Designing an antibody Fv against a DUF1330 domain-containing protein

The target, a DUF1330 domain-containing protein from Kibdelosporangium: MSAYLLVEAKVRDESAVPAYNVLAARSIAQYDGRYLVRGASAEAENGEPLPSDQVVGVIEFPSMARLKQWHRSPEYAEAMAVRDRAVDVRLLFVDGNV

The starting antibody Fv: VH: EVQLQQSGAEIVRSGASVKLSCAASGFPSNHILIHWVKQRPEQGLEWIGWILISQGITAYAPKFQGKATMTADTSSNTAYLQLSRLTSEDTAVYFCNGLDLTTRKEDEQYWGQGTTLTVSS VL: DVLMTQTPLSLPVSLGDQASISCRSSQSLVYSSGETALEWYLQKPGQSPKLLIYKVSNRASGVPDRFSGSGSGTDFTLKISRVEAEDLGVYYCFQNFGDPYTFGGGTKLEIK

The predicted pose of the binder on its target:
Amino acid sequence: MSAYLLVEAKVRDESAVPAYNVLAARSIAQYDGRYLVRGASAEAENGEPLPSDQVVGVIEFPSMARLKQWHRSPEYAEAMAVRDRAVDVRLLFVDGNV
Amino acid sequence: EVQLQQSGAEIVRSGASVKLSCAASGFPSNHILIHWVKQRPEQGLEWIGWILISQGITAYAPKFQGKATMTADTSSNTAYLQLSRLTSEDTAVYFCNGLDLTTRKEDEQYWGQGTTLTVSS
Amino acid sequence: DVLMTQTPLSLPVSLGDQASISCRSSQSLVYSSGETALEWYLQKPGQSPKLLIYKVSNRASGVPDRFSGSGSGTDFTLKISRVEAEDLGVYYCFQNFGDPYTFGGGTKLEIK
């Protein structure tokens, strides 16, 4: 059963983003995640809009267990160590079949 | 005091290689993103690439692929720029620029003093 | 590659004058997030470059308020409201949107 990592990201420092992205993507691939959407703008049809300086990402993992393994992994910890300068993120974990 | 100390001026023969250094001190961590920038006499600034000292990961501008090799030593917080098969086109001042990726200060960056490389025939 | 075109190449001024430097990119520098990857640097003679402005209009720490940046998309301007002797040097615009990152050709601010 697939699980989905939903990312809302605000860029803080564009010069730091490429290094963070390399580490984050490497960690995702090691846990069988794949990007469905990479940092796209999103439109709100109703309710409160996503701030104009934020983007969304969607990453599919094989299961919620695998996604959570990624999130607590040493590989993602390496990305988190450099995340603060590059981006502010909100991460949501969504089970695809419940 | 946070600073980047670059190695001294070099005079090197055409066809040889040289390795320039940029030593970081006073930074909060070793997660330092180092950019290398080339400045030829009266020709402005050119971005070579970046290296993250803590991980050794790099990115290069396409024109420097094969010319430049960036490495780092985490124990000494030092980044290196190696230039190969030197020609007169490589005669320039080389700057390093660094920022600590663990901080949230988006305007905080530091420059080394520059290293002059002269390629002789 | 993103081409960054600065004008003028040389800008002679008298102290106290207003100065204006233009930078144009060959493509938009706006991320999908809405942020714009445009910076301004000053390099004084014999020194390394120093950041003046980031994200088009934000002054870096310690930069006097006589410096202001503006623009959008592909056209950007740096203004100095009252030029002082310490402002003389070469100004560069810089983009970190596209790979490779590129600088403009520079504008030399000098006493007329």

The site spans two helical stretches of the target, Glu14 to Arg26 and Glu78 to Val82, with nearby strands and loops that include Arg12, Asp53, Asp84 and Arg85. Binder residues are always marked heavy or light, and all others are the target's. Numbering is sequential along each chain. All structures and outcomes here are computational predictions from a structural model, plausible but not measured by experiment.

1. Heavy Leu101 in CDR-H3 packs against Ala16 and Val82, and light Thr36 in CDR-L1 grazes Glu14. What happens with heavy L101K and light T36Y together? The pair is much less likely to bind, by the model, than the starting design, and no reliable pose emerges. Placing a charge against nonpolar side chains may be costly, but the bulky tyrosine could also be responsible.

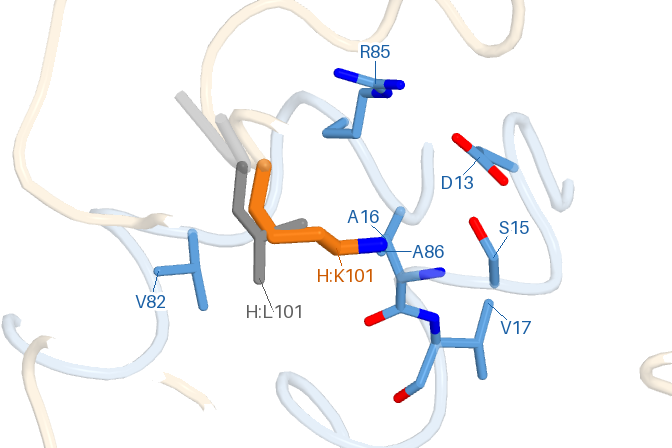
Heavy L101K overlaid on the earlier pose near Ala16, Val82 and Arg85, with the old side chain gray, the new one orange and target residues blue. In every panel, a dashed line is a polar contact in that particular model; only those that persist from model to model count as bonds in the text.

2. Heavy Ile57 in CDR-H2 rests on Val22 and Leu23. Heavy Arg104 in CDR-H3 forms salt bridges with Asp84 and Asp88, and packs and hydrogen-bonds with Arg12 despite their like charge. How do heavy I57K and R104H fare? They give a far poorer predicted binder that the model cannot place with confidence. Lysine probably suits the nonpolar patch badly, and the shorter, mostly neutral histidine is an unlikely substitute in the salt bridges. Their separate effects are unknown.

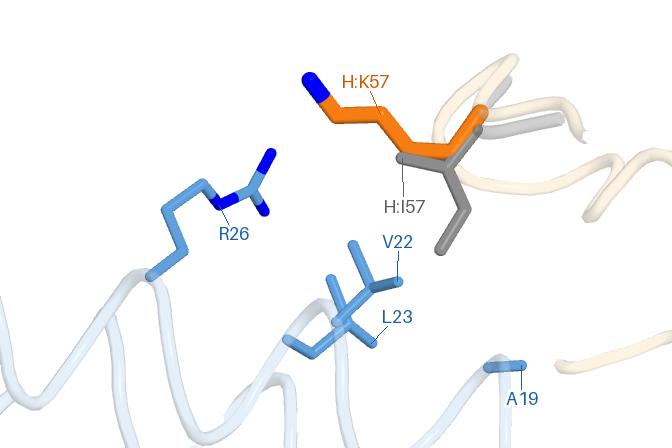
Heavy I57K overlaid on the earlier pose beside Ala19, Val22, Leu23 and Arg26.

3. Heavy L101I exchanges the leucine on Ala16 and Val82 for its isomer. How does the model respond? Predicted binding becomes far less likely, and the pose is uncertain. Isoleucine is similarly hydrophobic but branches closer to the backbone, which suggests that shape matters at this position.

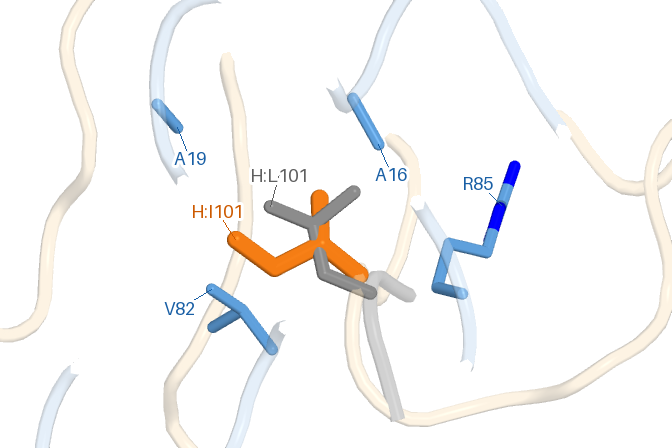
Heavy L101I with Ala16, Ala19, Val82 and Arg85.

4. Light Ser32 in CDR-L1 hydrogen-bonds to the backbone of Gly39. What does light S32E do? It makes a better predicted binder and becomes the best design so far. The glutamate hydrogen-bonds to both the backbone and side chain of Ser41. Light Ser33 now packs on Val11 and bonds to Glu14, while light Glu35 no longer sits close to the like charge of Glu14. The longer side chain seems to find an anchor that seats the whole loop more favorably.

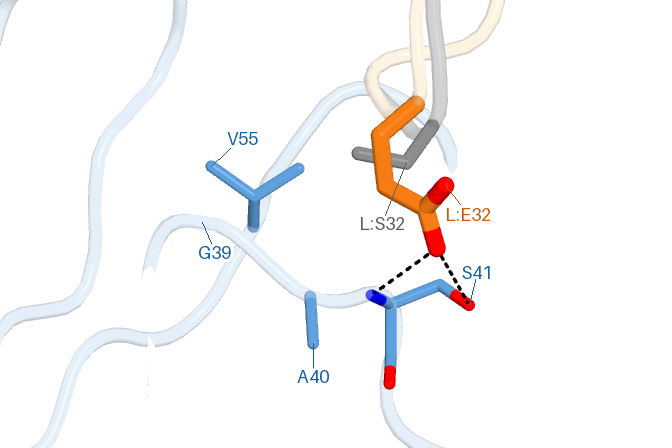
Light S32E with Gly39, Ala40, Ser41 and Val55.

5. Heavy Arg104 pairs with Asp84 and Asp88 but lies against the positive Arg12. What follows when heavy R104L removes its charge? The design is less likely to bind, by the model, and has no dependable pose. The salt bridges, which leucine cannot make, are probably worth more than any relief from repulsion.

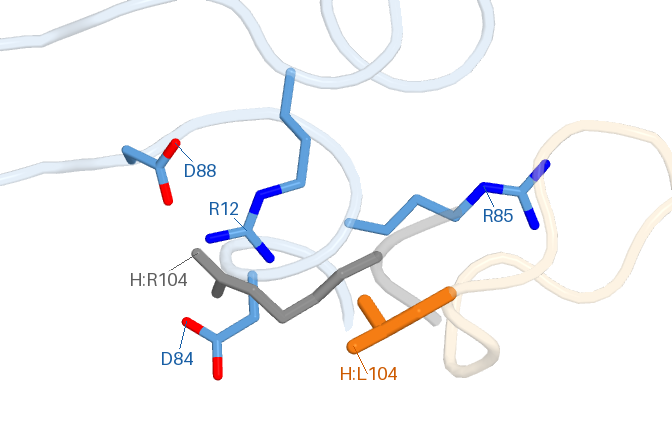
Heavy R104L with Arg12, Asp84, Arg85 and Asp88.

6. Heavy Lys105 and Glu108 in CDR-H3 each make a hydrogen bond involving backbone with Arg85. What comes of heavy K105R and E108D, which preserve both charges? The result is a poorer predicted binder. Both bonds survive, heavy Gln55 gains packing and a hydrogen bond with Glu78, and heavy Ile57 loses its packing on Ala19. These shifts do not clearly explain the decline, and neither edit can be singled out.

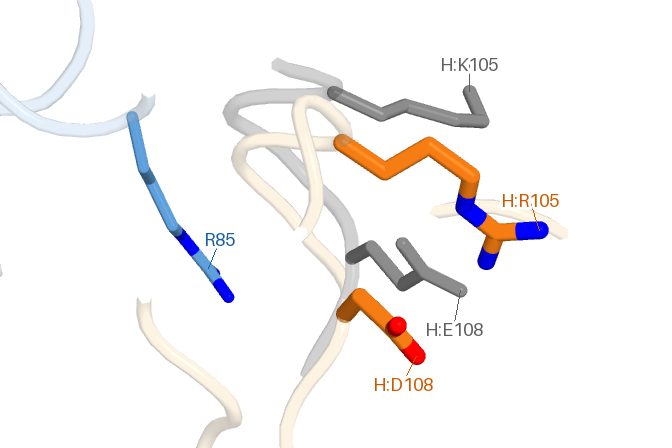
Heavy K105R and E108D with Arg85.

7. Heavy Leu52 in CDR-H2 makes only faint contact with Ala19, Leu23 and Val82. What is the effect of the larger side chain in heavy L52W? By the model, the variant is much less likely to bind, and its placement is unresolved. Faint contact need not mean spare room, and the rigid indole may be too large to fit against these helices.

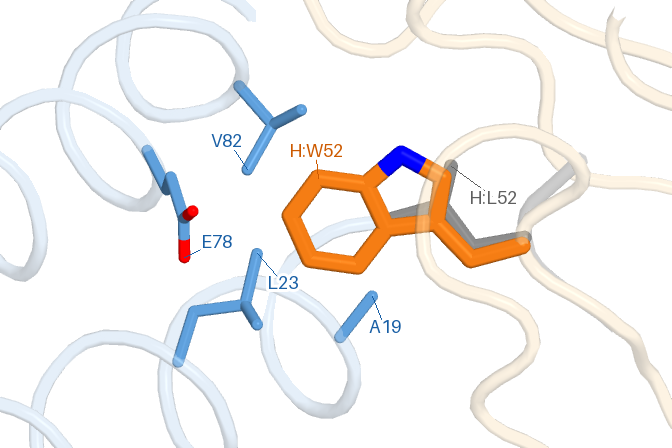
Heavy L52W overlaid on the earlier pose among Ala19, Leu23, Glu78 and Val82.

8. Besides packing on Ala16 and Val82, heavy Leu101 shares a backbone-to-backbone hydrogen bond with Arg85 in the best design so far. How does heavy L101F compare? It is a far poorer predicted binder, with no trustworthy pose. Taken with the isoleucine result, this suggests a snug site that suits leucine's outline better than either an early branch or a ring.

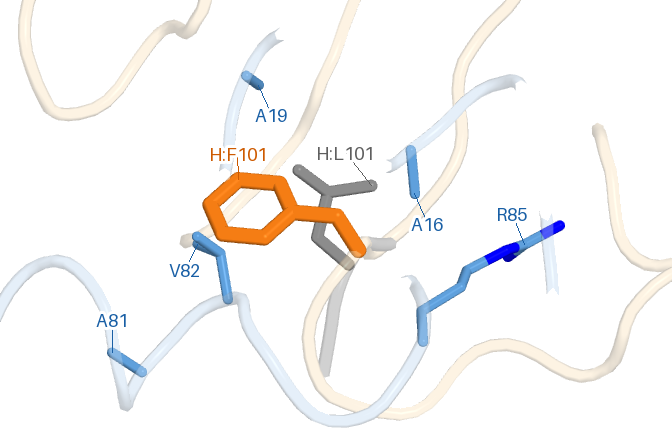
Heavy L101F overlaid on the earlier pose with Ala16, Ala19, Val82 and Arg85.

9. Light Glu35 in CDR-L1 now only brushes Glu14. Where does light E35H lead? The model finds it much more likely to bind, and the edit is carried forward. The histidine packs against Glu14 and hydrogen-bonds to it, and heavy Thr103 gains a backbone-to-backbone bond with Arg85. The likely benefit is twofold: a negative charge leaves the acidic neighborhood of Glu14 and Asp53, and a hydrogen-bond donor takes its place.

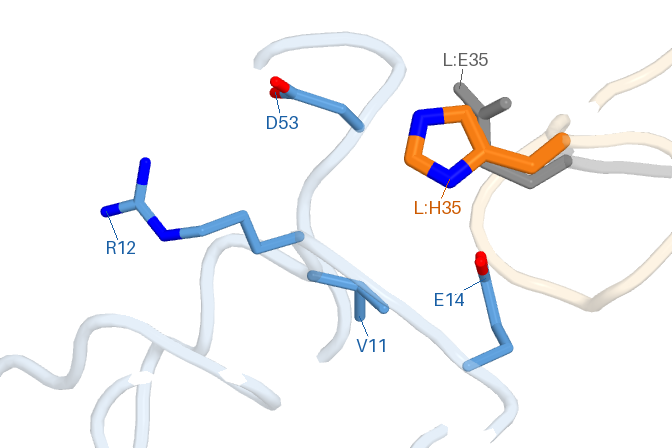
Light E35H with Val11, Arg12, Glu14 and Asp53.

10. Light Ser33 in CDR-L1 packs on Val11 and hydrogen-bonds to Glu14. What does lengthening it with light S33Q bring? The design becomes a poorer predicted binder. The glutamine trades those contacts for packing on Ser52, and light Tyr31 comes off Glu14. Heavy Glu106 leaves Asp13 and Arg85 for a salt bridge with Arg12, and heavy Leu101 gains packing on Arg85. A small side chain probably lets the light-chain loop sit close to the target.

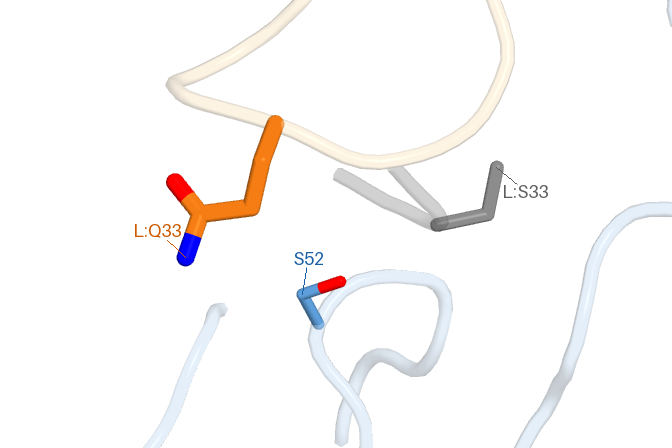
Light S33Q beside Ser52, with the earlier binder overlaid on the new pose.

11. Heavy Glu106 in CDR-H3 packs against Asp13 and has a hydrogen bond involving backbone with Arg85. How does heavy E106L perform? It is far less likely to bind, by the model. Leucine packs on Arg12 and Asp13, but the bond to Arg85 is gone, as are the backbone-to-backbone bonds from heavy Leu101 and Thr103 to that residue. Heavy Thr103 bonds to Arg85 in another way and heavy Gln55 bonds to Glu78, apparently without compensating. The glutamate may help hold CDR-H3 in place between the two target arginines.

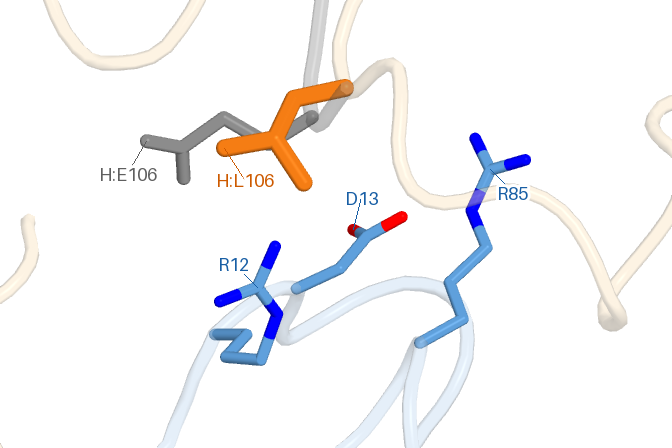
Heavy E106L with Arg12, Asp13 and Arg85.

12. Heavy Leu52 skims Ala19, Leu23 and Val82, while heavy Thr102 in CDR-H3 skims Ala81 and Asp84. What do heavy L52M and T102N do together? They yield a much poorer predicted binder. Methionine packs on Leu23 and asparagine on Ala81, with further contacts appearing elsewhere. However, heavy Glu106 loses Asp13 and Arg85, and light Glu32 loses its bond to the Ser41 side chain. Closer packing here may displace more useful contacts, though either edit could be the cause.

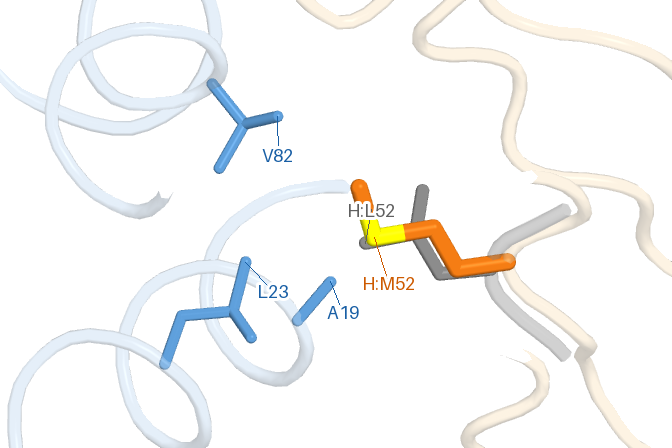
Heavy L52M with Ala19, Leu23 and Val82.

13. Heavy Gln55 in CDR-H2 lies against Leu23. What changes when heavy Q55N shortens it by one carbon? Binding is less likely, by the model. Asparagine still packs on Leu23, so the contacts offer no clear explanation. Glutamine's longer reach toward Arg26 or Glu78 is one possibility.

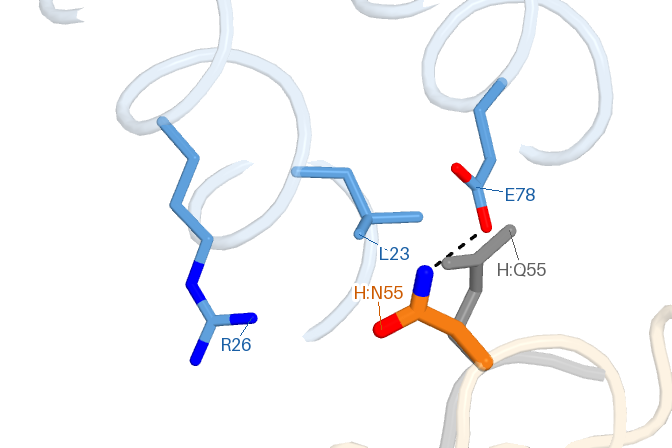
Heavy Q55N with Leu23, Arg26 and Glu78.

14. Heavy Thr103 in CDR-H3 bonds backbone to backbone with Arg85, and light Tyr31 in CDR-L1 packs on Glu14. What is the result of heavy T103S with light Y31L? This is a better predicted binder, and both edits join the best design so far. Serine only grazes Asp84 and Arg85, while leucine keeps the packing on Glu14. New packing forms between heavy Leu101 and Arg85, heavy Glu106 and Arg12, and light His35 and Asp53. Smaller side chains may let their neighbors settle closer, but the credit cannot be divided between the edits.

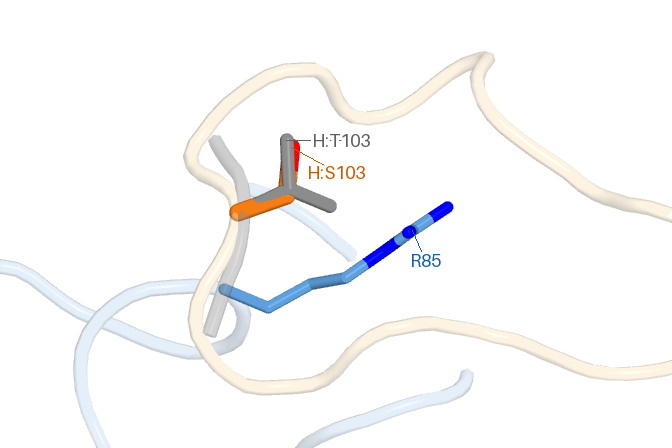
Heavy T103S beside Arg85.

15. Heavy Thr102 has slight contact with Ala81 and Asp84, and light Lys55 in CDR-L2 hydrogen-bonds to the backbone of Arg12. How does heavy T102N fare alongside light K55E? The model rates the pair much less likely to bind. Asparagine bonds to the backbone of Ala81, but glutamate finds no lasting partner. Although heavy Arg104 and Glu106 gain interactions with Arg12, the salt bridge from heavy Arg104 to Asp84 and the bond from light His35 to Glu14 disappear. Glutamate cannot donate a hydrogen bond as lysine does, which may contribute. So may T102N, which also features in step 12 but is never tested alone.

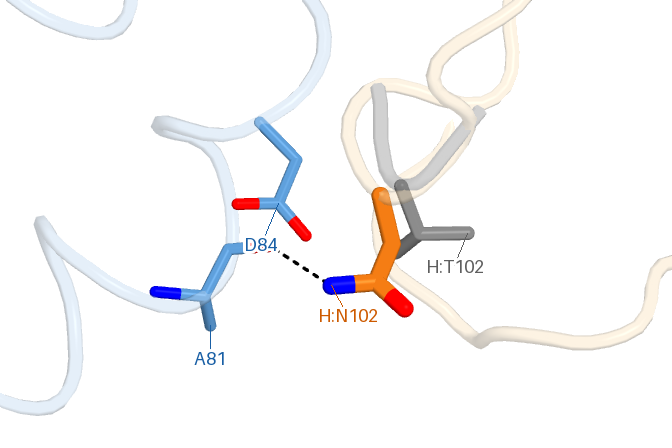
Heavy T102N with Ala81 and Asp84.

16. Light His35 packs on Val11, Glu14 and Asp53 and hydrogen-bonds to Glu14. What does a full positive charge do here, through light H35K? It gives a poorer predicted binder. Lysine makes only glancing contact with Glu14 and Asp53, and bonds are lost from light Ser33 to Glu14, light Glu32 to the Ser41 side chain, and heavy Lys105 to Arg85. Since histidine outperforms both glutamate and lysine, its compact ring and hydrogen-bond geometry probably matter beyond charge alone.

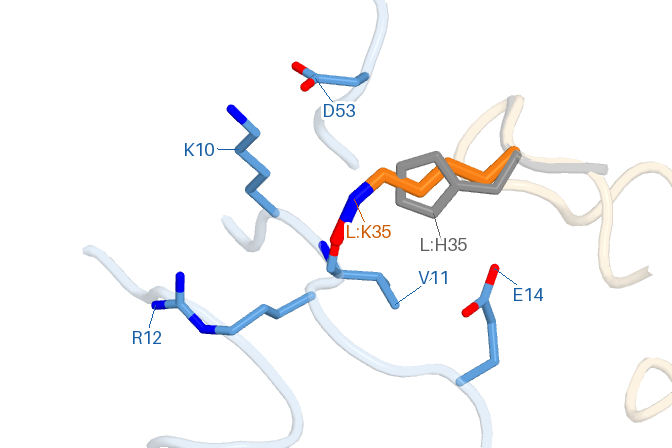
Light H35K with Val11, Arg12, Glu14 and Asp53.

The best design overall comes from step 14 and carries light Y31L, S32E and E35H with heavy T103S. It is a far better predicted binder than the start, with a confidently modelled interface.

Its sequence: VH: EVQLQQSGAEIVRSGASVKLSCAASGFPSNHILIHWVKQRPEQGLEWIGWILISQGITAYAPKFQGKATMTADTSSNTAYLQLSRLTSEDTAVYFCNGLDLTSRKEDEQYWGQGTTLTVSS VL: DVLMTQTPLSLPVSLGDQASISCRSSQSLVLESGHTALEWYLQKPGQSPKLLIYKVSNRASGVPDRFSGSGSGTDFTLKISRVEAEDLGVYYCFQNFGDPYTFGGGTKLEIK

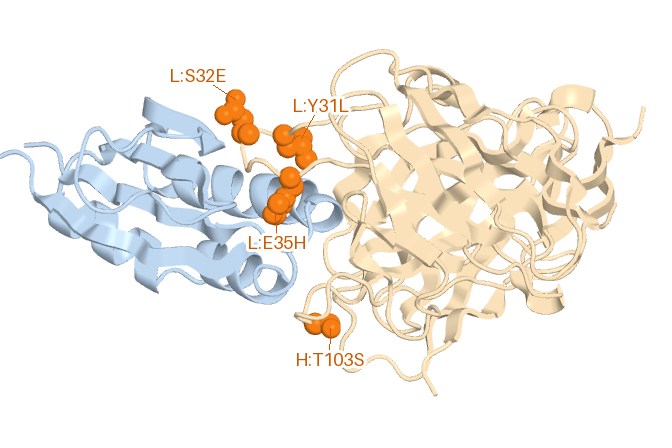
The final complex, with the target pale blue, the binder pale orange and side chains that differ from the start as orange spheres.

In the heavy chain, the predictions favor keeping CDR-H3 close against Arg85, with leucine at 101 on Ala16 and Val82, arginine at 104 paired with Asp84, and glutamate at 106 beside Arg12 and Asp13. The helical surface is covered by heavy Trp50 on Pro18 and Ala19, heavy Ile57 on Ala19, Val22 and Leu23, and heavy His31 on Ala81 and Val82. Glutamine is preferred to asparagine at heavy 55, where it finally packs on Leu23 and bonds to Arg26.

In the light chain, they favor well-fitted polar side chains: glutamate at 32 to reach Ser41, a small serine at 33, and histidine at 35 to pack and bond with Glu14. Light Lys55 supplies a bond to the Arg12 backbone. Leucine at light 31 and serine at heavy 103 are supported only as a pair.

The predictions disfavor reshaping heavy Leu101, placing tryptophan at heavy 52, replacing the charged residues at heavy 104 or 106 with leucine, lengthening light Ser33, and putting glutamate or lysine at light 35.